# Fitting a minibinder to a nonpolar patch on a polyketide cyclase family protein

How does a binder grip a surface whose side chains offer little to pair with? This site is rich in proline, glycine and hydrophobic residues, much of it in loops, and most of its polar groups belong to the backbone. The target is a Mycobacteriales protein of the polyketide cyclase / dehydrase and lipid transport family, and the binder is a helical protein of 66 residues.

Target sequence: MAVTGNKEVDIEAEPAAVLEVLADVEGLPSWSPVHKKIEVLDRYDDGRPHHVKMAVSILGINDEQVVEYTWSDTKVSWDLVEGSQQKSQHGEYTLTPTAKGTHVAFSLTVDPKIPVPGFLVKKGTKTVLEAATEGLRQQVVG

Starting binder: SYEKLLAKMTEGQRKVLFELVDGAMENLNEEVDRKFESMVNSMSEEDAETFVQAYVEIARKRLAEQ

The predicted pose of the binder on its target:
Amino acid sequence: MAVTGNKEVDIEAEPAAVLEVLADVEGLPSWSPVHKKIEVLDRYDDGRPHHVKMAVSILGINDEQVVEYTWSDTKVSWDLVEGSQQKSQHGEYTLTPTAKGTHVAFSLTVDPKIPVPGFLVKKGTKTVLEAATEGLRQQVVG
Amino acid sequence: SYEKLLAKMTEGQRKVLFELVDGAMENLNEEVDRKFESMVNSMSEEDAETFVQAYVEIARKRLAEQ
């Protein structure tokens, strides 16, 4: 059964500055408690990451996964290419300019391979959403 | 391997773990969910992570064997 989480945050920085933090995927372990290790497998011609291998950990659930990134000036998204714990994953950030900076909308949908108890789903979702929004905000402006 | 994770647990914890795997694989319902949550909440954070990781690895193995 697929699980979806959504969360928004306003960041006092231009969309391009937010996007550059998101593009620096190798920095994720320094600010995201979910991301333990990152390896960029290849990049687009403009230097943006294309396929990224990552070791992630949420509430004791560890996974090694490869995702494929897609980029625009206002959006970054990724889809699971392979992972030991998930059938599929789609995530995205949508960036909208505001008077004081950027409105950031995060969405993540995961389909786990095993049955996961609902309380772990709720707790894991909360952890991921906080890291992806408030964690990102602090990395950008902090 | 989950055998190293089991070695970190008491015999009582291992018994509950396998009961939860069996229950979740058959029918993950509110009763199984509450029992899982109760067990996890009775542990330190480190022990809870070990318990959850063991659950995940055992469940994965059983699905792969089907």

Nothing here is measured: the structures are predicted, and each effect on binding is a computed judgement of the modelled interface. Every round alters the baseline, meaning the best design so far, and is compared with it.

## L28M

What happens when a leucine in a binder loop becomes methionine?

L28M is predicted to strengthen binding and enters the baseline. Both side chains lie against target Pro115, Val116 and Pro117, while binder Tyr55 loses its contact with Pro117. Since position 28 keeps the same partners, the flexible methionine may simply follow their contour better.

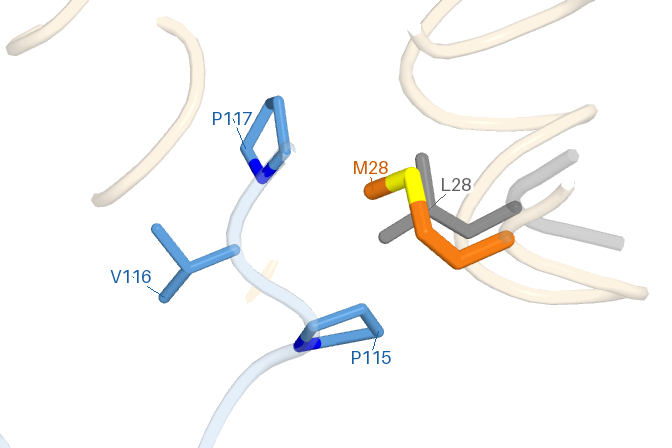
L28M beside target Pro115, Val116 and Pro117, with the old side chain gray, the new one orange and target residues blue. The close-ups each come from a single predicted structure, whose polar contacts are dashed; some don't hold up in repeat predictions, and the text doesn't count them.

## M28D

How does aspartate fare in the same place?

M28D makes the modelled interaction much weaker, so Met28 stays. Asp28 gives up the target's Pro115 to Pro117 stretch, probably because a short, charged side chain suits it poorly. Some contacts form elsewhere, but target Phe119 loses both its backbone hydrogen bond to binder Asp33 and its contact with binder Phe36.

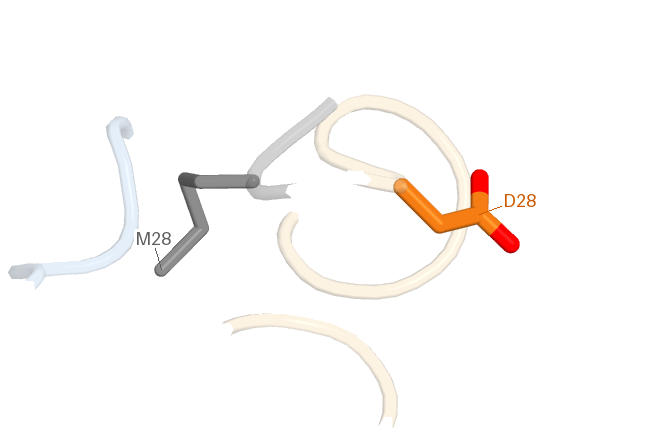
M28D, with the old binder overlaid on the new pose and no target residue near enough to draw.

## E49K/A59R

What do two positive side chains on helix 4 do?

E49K/A59R comes out far behind in the prediction and is dropped. Position 49 still meets target Gly60, and position 59 target Ile114. However, binder Met25, Met28 and Tyr55 lose target Pro115, Val116 and Ile114 respectively, though Tyr55 regains Pro117. Arginine in an alanine's space may push the target loop away, but neither substitution is tested alone.

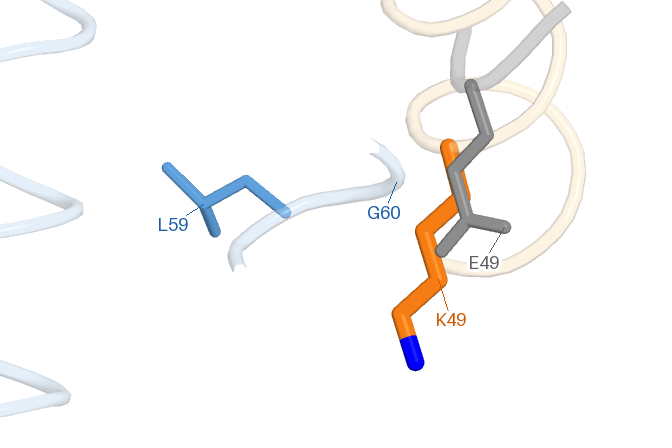
E49K with target Leu59 and Gly60.

## V56K/R60Q

What if a positive charge moves one turn along helix 4?

Predicted affinity is lower with V56K/R60Q, and the baseline stands. Lys56 keeps valine's partners, target Ile61 and Ile114, and adds Gln85. Gln60, like the arginine, only grazes the target, and binder Glu49 loses target Gly60. Placing a charge between two isoleucines is a plausible cost, although the two substitutions cannot be separated.

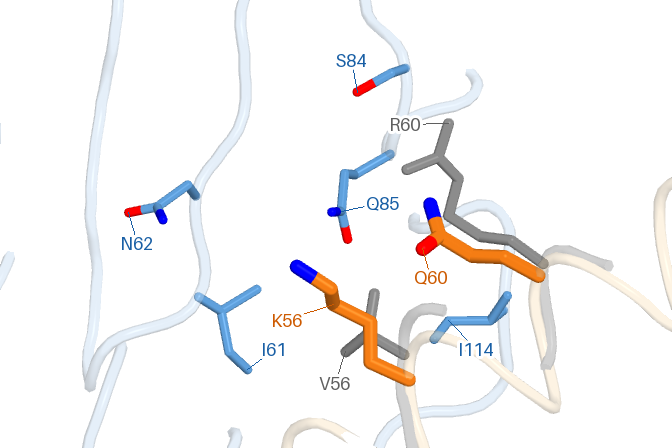
V56K/R60Q with target Ile61, Asn62, Ser84, Gln85 and Ile114.

## V52M/Q53L

How do methionine and leucine do as neighbours on helix 4?

V52M/Q53L is predicted to weaken binding and is not kept. Val52 touches both Ile61 and Leu120 of the target, whereas Met52 holds only Leu120 and Leu53 takes up Ile61. Other contacts shuffle, with binder Tyr55 trading target Ile114 for Pro117. Together the pair may seat the helix less well despite adding nonpolar surface.

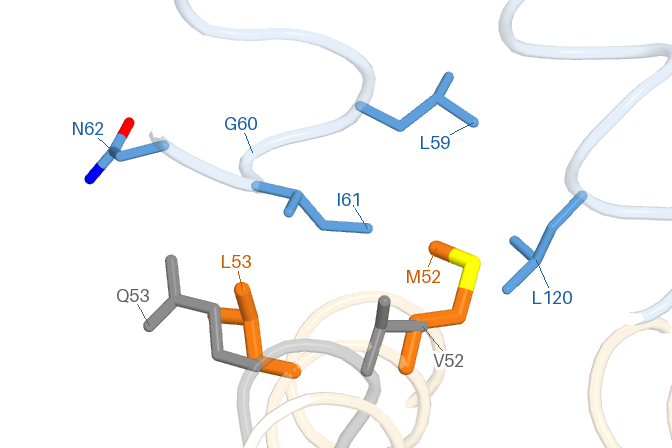
V52M/Q53L with target Leu59, Gly60, Ile61, Asn62 and Leu120.

## F36L

What follows from exchanging an aromatic ring on helix 3 for leucine?

The modelled interaction gets weaker with F36L, so Phe36 remains. Leucine still reaches target Pro117 and Phe119, but binder Met28 loses target Val116, and binder Leu63 loses target Ile114. A broad aromatic face probably fits the proline and phenylalanine rings better.

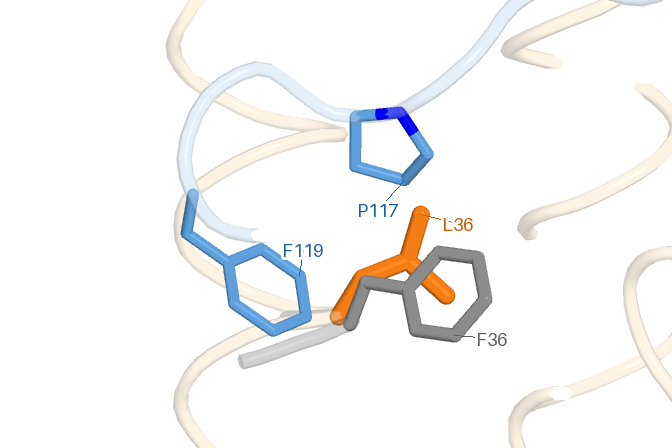
F36L with target Pro117 and Phe119.

## A24P

What does proline do in helix 2?

A24P is predicted to be very harmful and is discarded. Ala24 only brushes target Pro115, and Pro24 has no lasting contact, so little is lost directly. Yet binder Met28 parts from target Val116, and binder Asp33 from target Pro117. Proline lacks the amide hydrogen that a helix uses, and may distort the backbone that positions these residues.

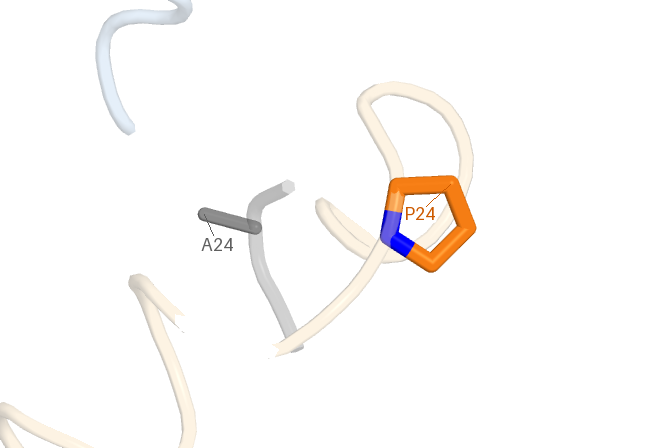
A24P, with the old binder superimposed on the new pose and no target residue within drawing range.

## M25L/V52I

How do two conservative substitutions, on helices 2 and 4, compare with the baseline?

M25L/V52I comes out ahead in the prediction, and both are carried forward. Leu25 rests on target Pro115 as methionine does, and Ile52 keeps valine's bridge between target Ile61 and Leu120. Isoleucine's extra carbon may fill that space better, but the contacts are unchanged and the gain belongs to the pair.

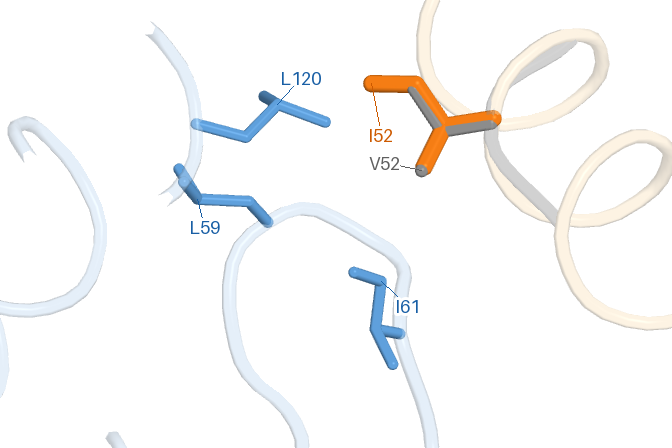
V52I with target Leu59, Ile61 and Leu120.

## E49I

What if Glu49 on helix 4 becomes nonpolar?

Predicted affinity is higher with E49I, which joins the baseline. Glutamate lies against target Gly60, while isoleucine only skims it. Meanwhile binder Gln53, one turn away, gains a hydrogen bond to that glycine's backbone, so the benefit may be indirect.

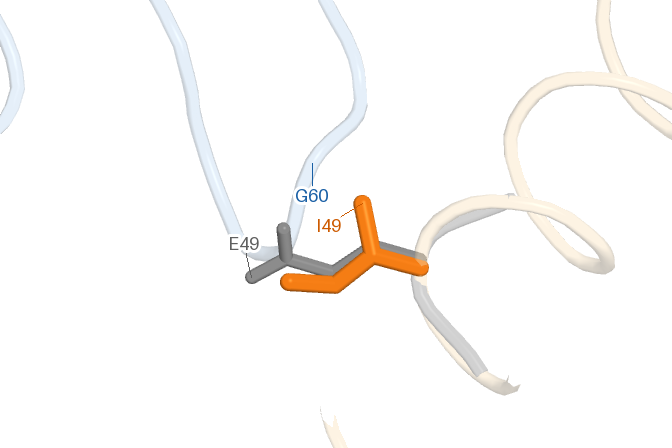
E49I beside target Gly60.

## D33K

What is the effect of reversing a charge on helix 3?

D33K is predicted to weaken binding sharply, and Asp33 is retained. Aspartate sits against target Pro117 and Gly118 and hydrogen bonds to the backbone of Gly118 and Phe119. Lysine makes no stable contact, and a new one between binder Phe36 and target Leu120 does not compensate. The carboxylate probably caps the exposed amide groups at the start of a target helix, which lysine cannot do.

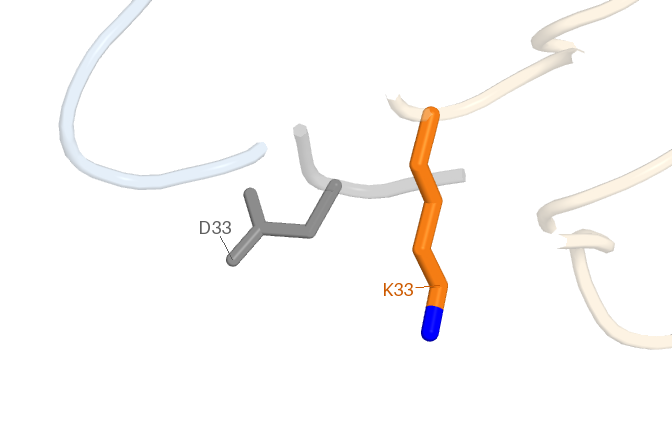
D33K, with the old binder laid over the new pose and no target residue close enough to show.

## M28W/E37M

How does the design respond to tryptophan in the loop and methionine on helix 3?

M28W/E37M leaves predicted affinity far lower, so neither is adopted. Trp28 still covers target Pro115 to Pro117, and Met37, like glutamate, touches target Phe119. But binder Asp33 loses its hydrogen bond to Phe119, and binder Arg60 leaves target Ile114. The bulky indole may displace the target loop, though Met37 could contribute too.

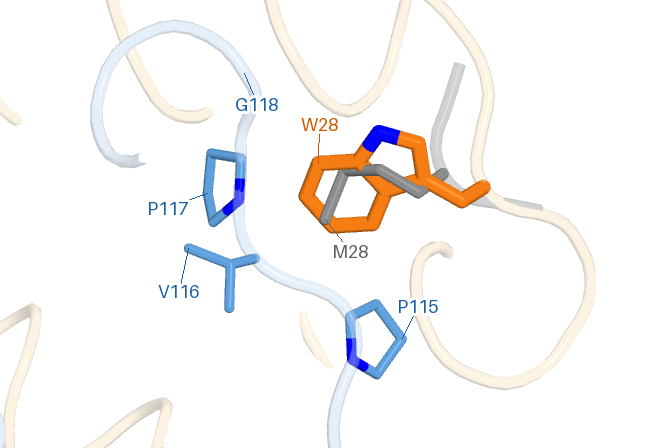
M28W with target Pro115, Val116, Pro117 and Gly118.

## E57L

What comes of replacing Glu57 on helix 4 with leucine?

E57L is predicted to be harmless but brings no clear gain, and the baseline is unchanged. Neither side chain holds a contact with the target, so the added nonpolar surface presumably has nothing to bury against.

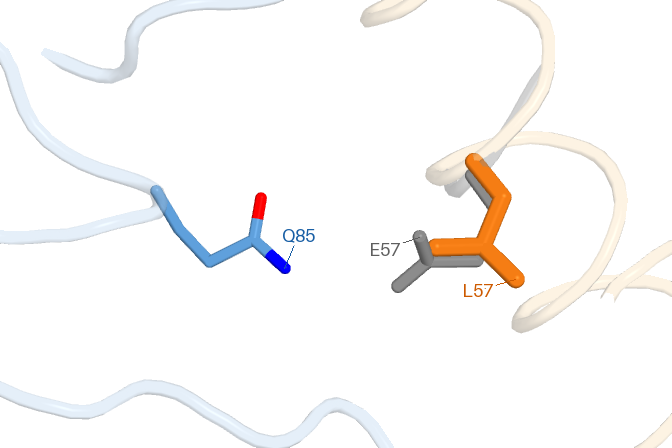
E57L with target Gln85.

## D33L

How does an uncharged side chain of similar shape do in place of Asp33?

With D33L the modelled interaction gets much weaker, and aspartate stays. Leucine keeps target Pro117 but loses the Gly118 contact and the backbone hydrogen bonds, while binder Phe36 again picks up target Leu120. Taken with D33K, this suggests that the position needs a hydrogen bond acceptor.

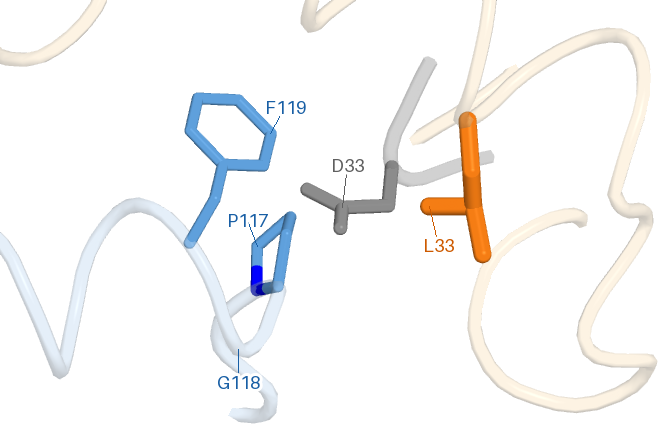
D33L with target Pro117, Gly118 and Phe119.

## E37M/I52D

What if helix 3 loses a carboxylate and helix 4 gains one?

E37M/I52D falls far behind in the prediction and is set aside. In the baseline, Glu37 touches target Phe119 and Ile52 spans target Ile61 and Leu120. The variant cannot be placed reliably on the target, so its contacts offer no explanation. Burying aspartate among nonpolar residues is a likely penalty, but E37M is never tested alone.

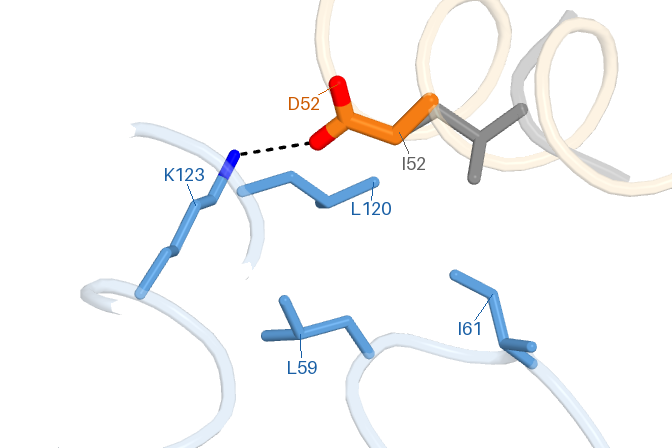
I52D with target Leu59, Ile61, Leu120 and Lys123.

## L63Y

How does tyrosine fare near the end of helix 4?

L63Y is predicted to be harmful, so Leu63 remains. Leucine sits against target Ile114, whereas tyrosine makes only glancing contact with Ile114 and Lys113. The longer, rigid ring apparently cannot settle into the same space.

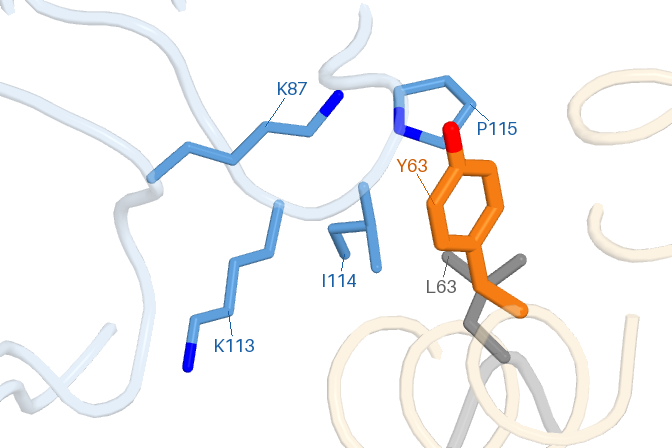
L63Y with target Lys87, Lys113, Ile114 and Pro115.

## I52N

What does a neutral, polar side chain do at position 52 of helix 4?

I52N lowers predicted affinity, and Ile52 is kept. Asparagine holds target Leu120 but loses target Ile61, as methionine does in the V52M/Q53L round. This single substitution supports the inference that the position is best filled by a nonpolar side chain reaching both.

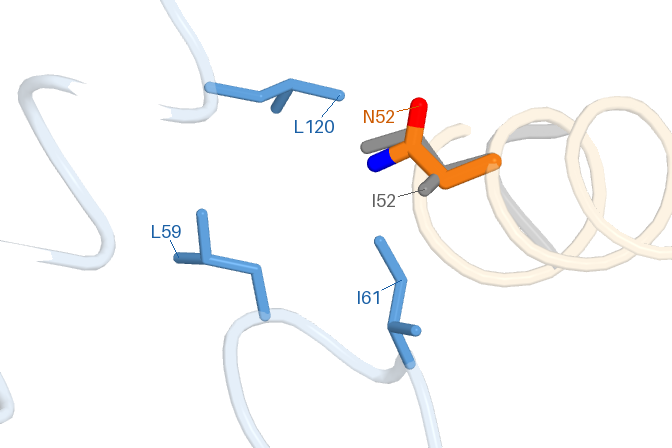
I52N with target Leu59, Ile61 and Leu120.

## K8L

What happens when a lysine on helix 1 becomes leucine?

K8L leaves predicted affinity about the same and is not carried forward. Neither residue engages the target, which probably explains why removing the charge matters so little.

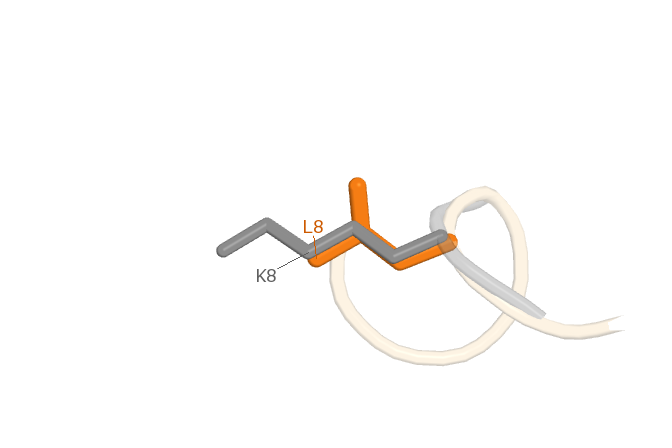
K8L, with no target residue near enough to draw.

## M25L/L28M/E49I/V52I together

The best design carries these four substitutions. It comes out far ahead of the start in the prediction, and its interface is modelled with confidence.

Final binder: SYEKLLAKMTEGQRKVLFELVDGALENMNEEVDRKFESMVNSMSEEDAITFIQAYVEIARKRLAEQ

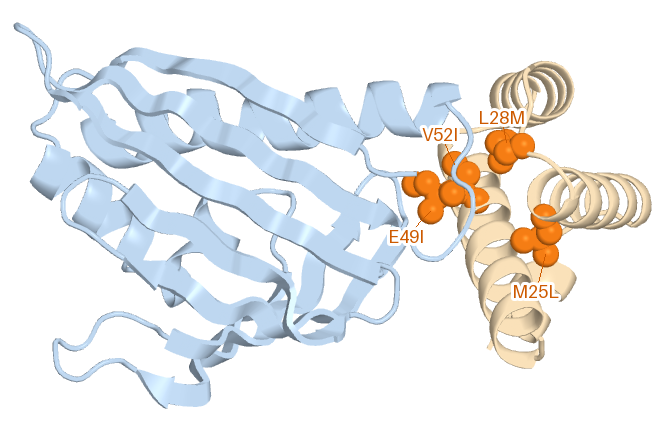
The final complex, with the target pale blue, the binder pale orange and the side chains changed by M25L/L28M/E49I/V52I as orange spheres.

## What this target wants from a binder

The predictions favor closely fitted, mostly nonpolar cover for the target's Ile114 to Pro117 loop. Binder Leu25 and a flexible Met28 lie along its proline-rich stretch, while binder Tyr55, Val56, Ala59, Arg60 and Leu63 gather around target Ile114. An aromatic residue at binder position 36 suits target Pro117 and Phe119, with binder Glu37 and Val40 also meeting Phe119. Position 52 does best with a branched, nonpolar side chain bridging target Ile61 and Leu120.

The favored hydrogen bonds go to the target's backbone. Binder Asp33, bonding to Gly118 and Phe119, has the clearest support. Binder Gln53, Tyr55 and Arg60 bond to target Gly60, Pro115 and Ser84 respectively, the first appearing with isoleucine at position 49.

The predictions disfavor lysine or leucine at 33, aspartate at 28, polar residues at 52, proline at 24, leucine at 36 and tyrosine at 63. Tryptophan at 28 and positive charges at 49, 56 or 59 are also suspect, though they appear only in paired substitutions. Adding leucine away from the interface, at 8 or 57, brings no predicted benefit.